A minibinder against a DUF1540 domain-containing protein

The binder covered a surface made of loops on a DUF1540 domain-containing protein, where aromatic and aliphatic side chains lay among charged groups and exposed backbone. The starting design, a helical minibinder of 89 residues, met this surface mainly through helix 4. All structures and changes in binding described here came from computation, with nothing measured.

Target sequence: MAMKMPTVQKCSVSDCAYNTEQACHALAITIGEKPSDPLCDTFFSSSKHGGVKEATAGVGACKSFDCSFNQNYECTASSIQVGMKQSQPDCLTFQRR

Starting binder sequence: MELEEIKEKVREELKEKYGVSEKEIEKAEKIVEKVDSPKDIFEVVSENRDFLFEGEDEEDDEELRKQEILNRYSFIAATLIQLYKKLQQ

The two are predicted to dock like this:
Amino acid sequence: MAMKMPTVQKCSVSDCAYNTEQACHALAITIGEKPSDPLCDTFFSSSKHGGVKEATAGVGACKSFDCSFNQNYECTASSIQVGMKQSQPDCLTFQRR
Amino acid sequence: MELEEIKEKVREELKEKYGVSEKEIEKAEKIVEKVDSPKDIFEVVSENRDFLFEGEDEEDDEELRKQEILNRYSFIAATLIQLYKKLQQ
């Protein structure tokens, strides 16, 4: 029985501690500051790298309820991408419903 | 019944596939007892950080290590919420 979190396919936020070679090595991320603000909550600025080398992060929750992929604070996309938008690390997969 | 069997299978998967200890599972279960949906995961983990840090290697005072511990518990909590709560509905 596998867990059904969408994966972070790519993250271009290179100053995040969990980012190595455009992959997110957190175990899970949380998206959303506001209903239409898909900020990556898990972002942590550090020159040191952390996380689990063989992990690919899943989306554990999403508070961006205005996203068409959001159902009951879970993401229904098959995967997401994270990158800098308007000077913050955002889910780039966000689509306003 | 099958609810207890399902809980045991989830615990086994966390342990075998993800290296999660039984103690970590027990701590995560306690903090998600009151949680109805995944939207509260970040708050619940953050509000319970002192409890989650009990028995961890707390003498690593680096903030990154603390964030990694909290991230690990966010993963475990999300897993429990998605599996246990959905199966009870």

Each trial edited the binder and was compared with the reference, the best design up to that point.

Trial 1 made E63I in helix 4, where Glu63 lay against target Phe44. Relative to the reference, predicted affinity was lowered. Isoleucine kept that contact, so a more hydrophobic side chain apparently gained nothing here.

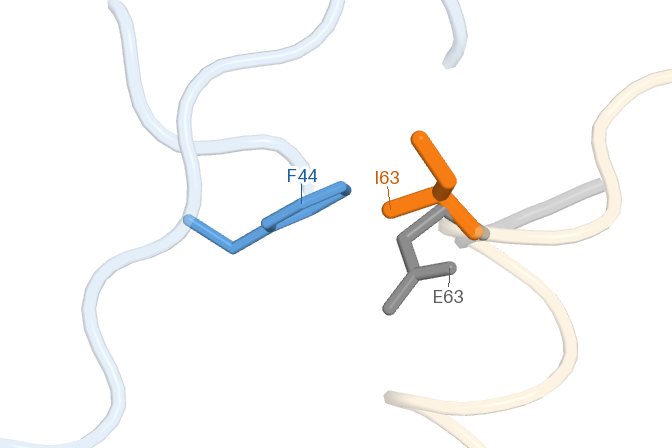
E63I beside target Phe44, with the old side chain gray, the new one orange and target residues blue. Each close-up shows one of several predicted models, with close polar atoms joined by dashes; the text follows the consensus of the predictions, so the two can differ.

Trial 2 combined Q67I and Q82R in helix 4. Gln67 made a backbone hydrogen bond with target Tyr18 and touched Phe44, while Gln82 rested on target Met5. Of the reference and the variant, neither was clearly the better predicted binder, and the reference stayed. Ile67 packed on Tyr18 and Phe44 without the hydrogen bond. Arg82 formed a salt bridge with target Glu74 and hydrogen bonds to the backbone of Val59 and Gly60. A gain and a loss may have canceled.

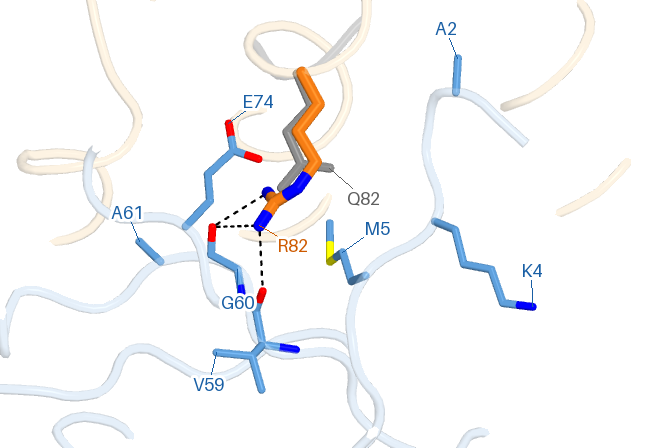
Q82R with target Met5, Val59, Gly60 and Glu74.

Trial 3 paired S37T with K86L. Ser37, in a loop, grazed target Tyr73, and Lys86, in helix 4, had no lasting target contact. Modelled binding was enhanced, and this variant became the reference. Thr37 still only grazed Tyr73 and Leu86 found no steady partner, so the contacts did not explain the gain, and neither edit could be credited alone.

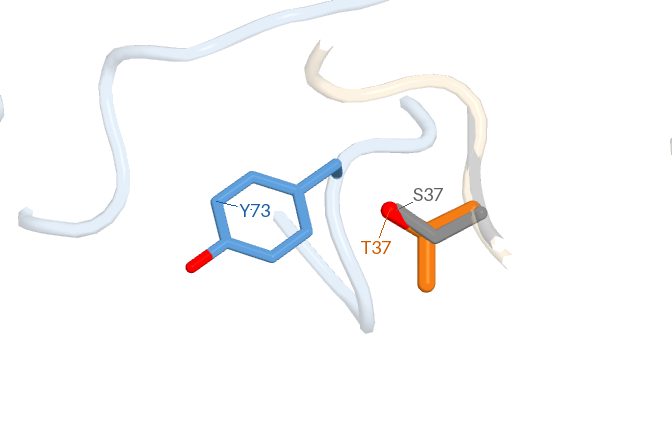
S37T near target Tyr73.

Trial 4 made E13P and N71D. Glu13, in helix 1, brushed target Ala2 and Met3, while Asn71, in helix 4, hydrogen-bonded to the backbone of target Leu27 and Ala28. The prediction, in short, was much worse binding. The binder could no longer be placed with confidence. Proline may have disrupted the helix, and aspartate lacks the amide with which asparagine donates hydrogen bonds; either could have been responsible.

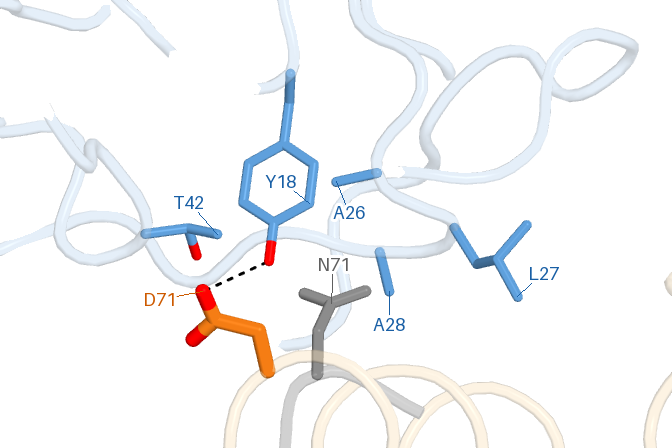
N71D with target Tyr18, Ala26, Leu27 and Ala28.

Trial 5 took Q82R alone. Gln82 now touched target Met3 and hydrogen-bonded to the backbone of Lys4. The edit was predicted to favor complex formation and was carried forward. Arg82 packed on target Met3 and Met5, bonded to the Val59 and Gly60 backbone, and paired with Glu74. Its long chain and charged tip probably suited a site offering both methionines and hydrogen-bond acceptors. This hinted that Q67I had offset it earlier, although the reference had since changed.

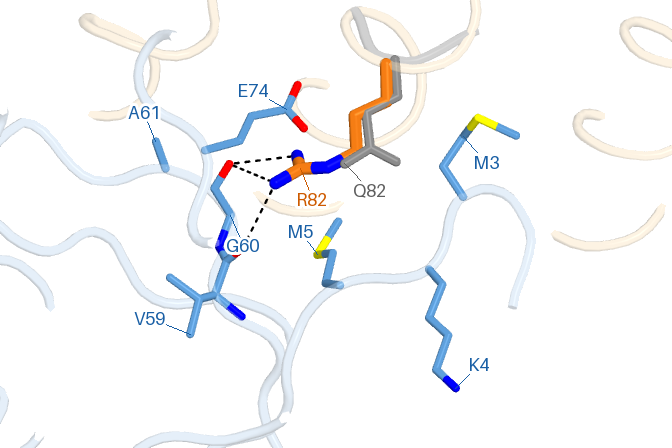
Q82R among target Met3, Met5, Val59, Gly60 and Glu74.

Trial 6 made R49V in helix 3 and K66E in helix 4, neither at a steady target contact. Carrying both, the binder formed a weaker predicted interaction than the reference. The new residues also stayed clear of the target. Lost positive charge or valine's low helix propensity might have mattered.

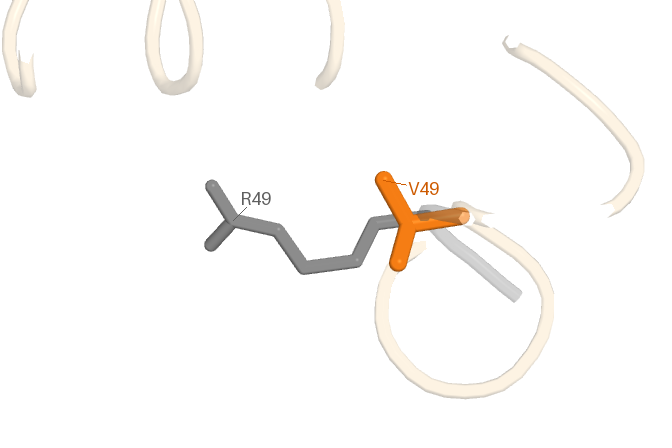
R49V, with no target residue close enough to draw.

Trial 7 considered V10M and L86F. Val10, in helix 1, touched target Ala2, and Leu86 had come to rest on target Met3. Computed affinity fell. Both larger residues kept the same partners, while binder Pro38 and Phe42 lost contact with target Tyr73 and Thr30, respectively. The added bulk may have unsettled the fit.

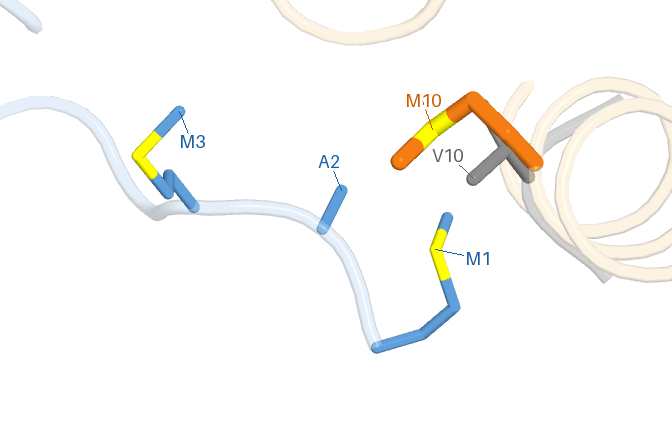
V10M near target Met1, Ala2 and Met3.

Trial 8 joined E26D in helix 2 with L70K in helix 4. Neither old residue consistently touched the target. Of the two designs, the reference was by far the better predicted binder. Neither replacement made a steady contact, suggesting an indirect effect through the binder's fold.

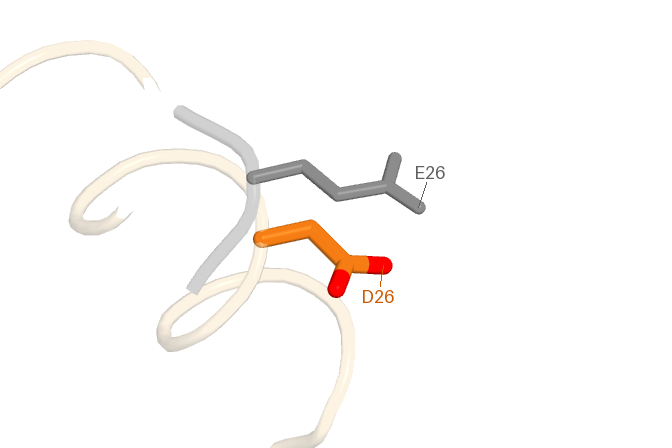
E26D, with no target residue within drawing range.

Trial 9 isolated L70K, again replacing a leucine without a stable target partner. Predicted binding was diminished, though less severely than with E26D included. Lys70 gained no partner, and binder Arg82 lost contact with target Met3. Leucine may have supported helix 4 through hydrophobic packing that lysine could not supply.

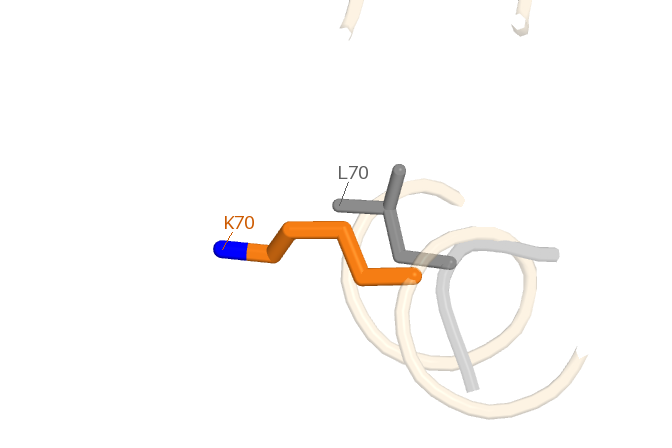
L70K, with no target residue near enough to show.

Trial 10 made A78M in helix 4, where Ala78 sat against target Gly60. The short version was likely worse binding. Methionine touched Gly60 without adding partners, and binder Pro38 lost target Tyr73. This close approach probably left room only for a small side chain.

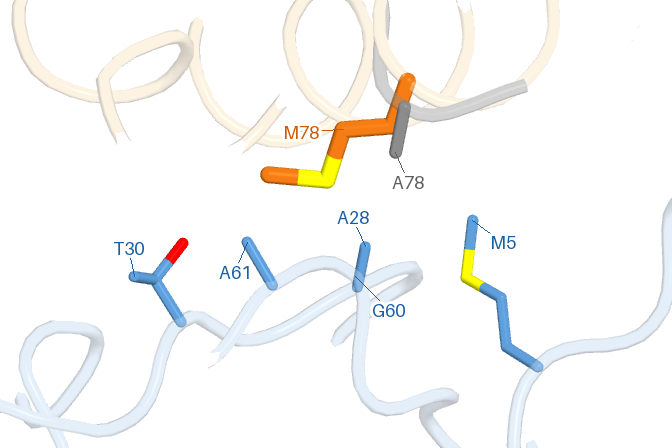
A78M with target Met5, Ala28, Thr30, Gly60 and Ala61.

Trial 11 made E13R. Glu13 now lay against target Met1 and Ala2 and hydrogen-bonded to the Ala2 backbone. In the model, the edit disfavored complex formation. Arg13 held no steady contact, perhaps because arginine cannot replace glutamate as a hydrogen-bond acceptor.

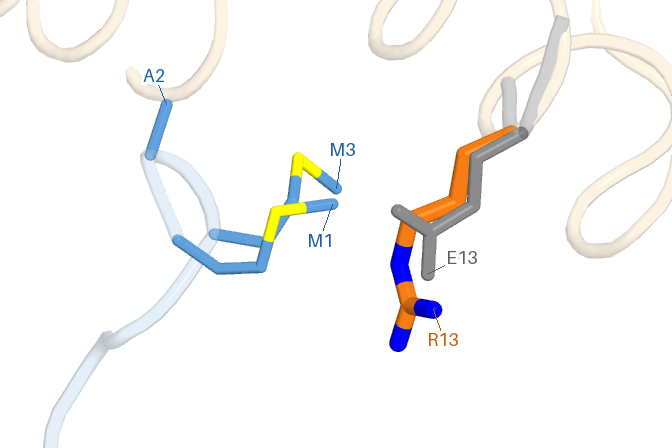
E13R near target Met1, Ala2 and Met3.

Trial 12 combined Q67I and L70K. Gln67 still engaged target Tyr18 and Phe44, while Leu70 lacked a regular partner. With these edits, the predicted interaction was far weaker than that of the reference. The binder shifted: Ile67 kept the backbone bond and spread onto target Ala17, Lys48 and Gly50, and Lys70 bonded to the target backbone at Asp41 and Phe43. These new contacts apparently failed to compensate for losing Leu70 and the earlier placement.

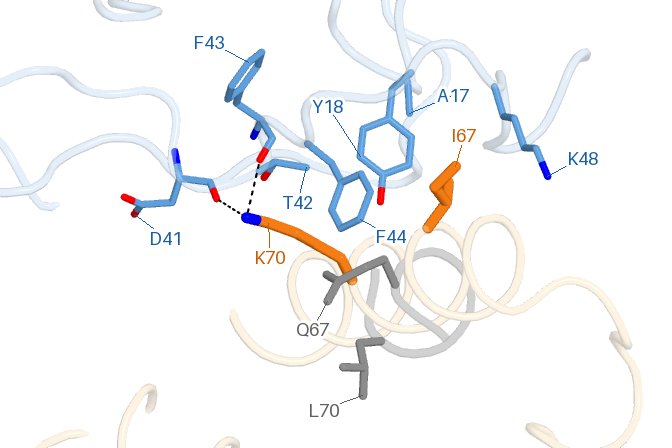
Q67I and L70K with target Tyr18, Asp41, Phe43, Phe44 and Lys48.

Trial 13 considered K39W in helix 3, where Lys39 packed against target Lys63 and Tyr73. Affinity was predicted to drop. Tryptophan kept only Tyr73, and neighboring binder Pro38 lost target Glu74. A rigid ring seemed to fit this spot less well than a flexible chain.

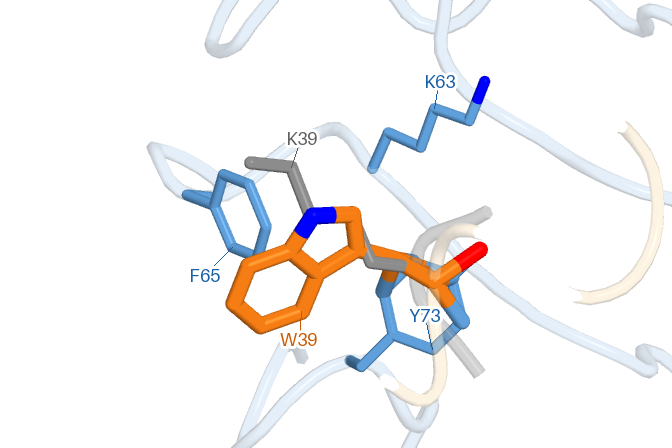
K39W with target Lys63, Phe65 and Tyr73.

Trial 14 made L64F and E68I in helix 4. Leu64 touched target Ala17, Phe44 and Lys48; Glu68 touched target Gly50 and hydrogen-bonded to the Gly51 backbone. The variant was the better predicted binder and became the reference. Phe64 lay across target Phe44, Ser46, Lys48, His49 and Gly50, while Ile68 gave up the hydrogen bond and packed on Tyr18 and Gly50. Broader nonpolar coverage plausibly explained the gain, although the edits were never separated.

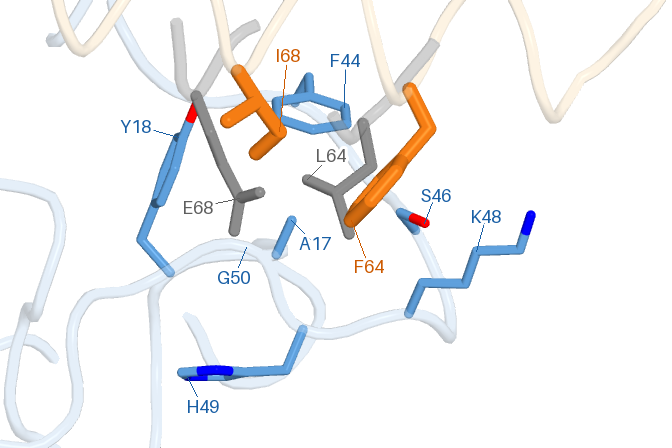
L64F and E68I with target Tyr18, Phe44, Ser46, Lys48, His49 and Gly50.

Trial 15 paired D50E in helix 3 with E62P in helix 4, both then without persistent target contacts. Modelled binding was greatly diminished. Neither new residue engaged the target, but binder Ile41 and Phe42 lost target Ala61, and Phe42 also lost Cys62. The effect was presumably structural.

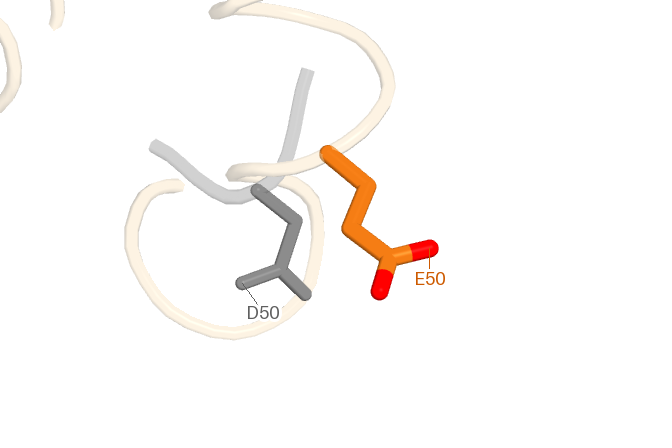
D50E, with the old binder overlaid on the new pose and no target residue close enough to draw.

Trial 16 made L70K and I81L in helix 4, where neither original residue held onto the target. In brief, much worse binding was expected. The replacements made no steady contacts, the binder shifted, and its Phe42 lost target Cys62 and Tyr73. Altered internal packing was a possible cause.

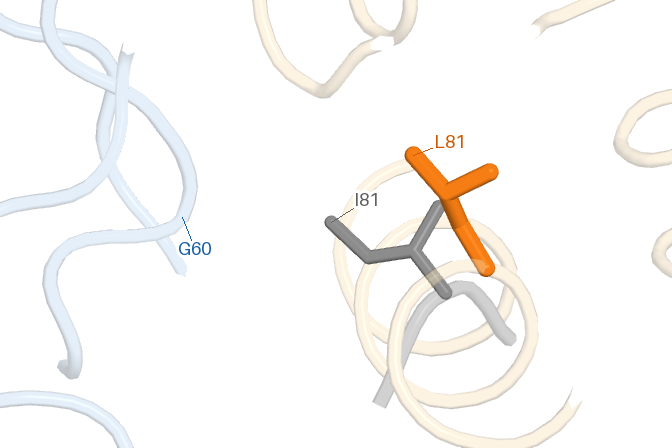
I81L near target Gly60.

Trial 17 tested E62P alone, at a glutamate with no steady partner in the reference. The edit was predicted to disfavor complex formation strongly. Pro62 made no lasting contact, and the same helix 3 contacts vanished as in trial 15, so D50E was unnecessary for that loss. Proline, which restricts the backbone and lacks an amide hydrogen, may have distorted the early part of helix 4.

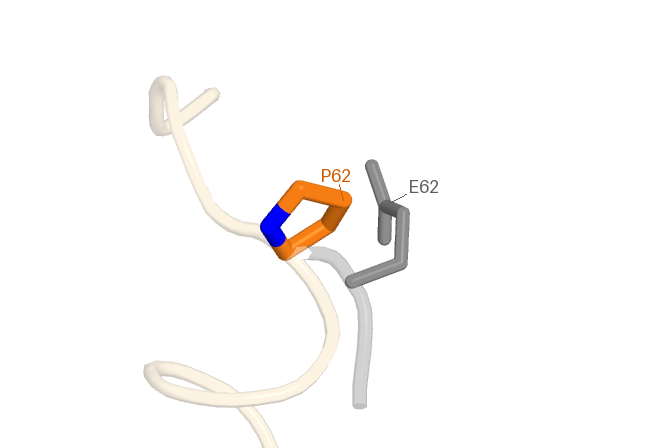
E62P, with no target residue close enough to appear.

The best design came from trial 14 and carried S37T, L64F, E68I, Q82R and K86L. Its interface was modelled with confidence, and its predicted binding was far better than that of the starting design.

Final binder sequence: MELEEIKEKVREELKEKYGVSEKEIEKAEKIVEKVDTPKDIFEVVSENRDFLFEGEDEEDDEEFRKQIILNRYSFIAATLIRLYKLLQQ

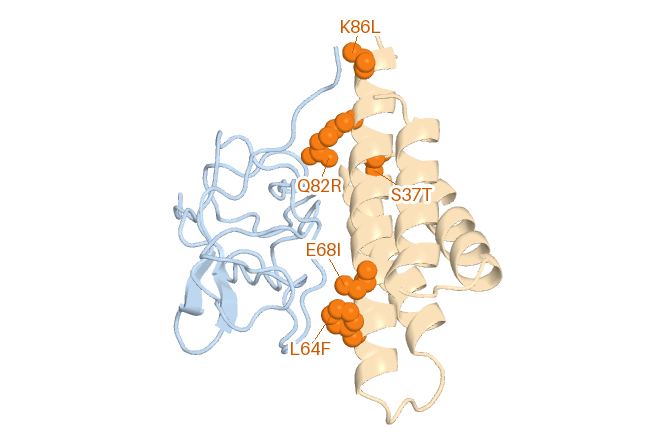
The whole final complex, with the target pale blue, the binder pale orange and side chains differing from the start as orange spheres.

The predictions favored an interface carried by helix 4: aromatic Phe64 together with aliphatic Ile68 over target Phe44, Tyr18 and the loop around Gly50, a small residue at binder position 78 against target Gly60, and arginine at 82 reaching target Glu74 and nearby backbone. The best design also retained the polar Gln67 and Asn71 for backbone hydrogen bonds, and Phe75 on target Met5, Leu27 and Ala28. From helix 3, flexible Lys39 and aromatic Phe42 covered target Tyr73.

The predictions disfavored bulky replacements at binder positions 39 and 78, isoleucine at 63 and charge reversal at 13. They also went against lysine at 70 and proline at 62, positions that mattered even without steadily touching the target.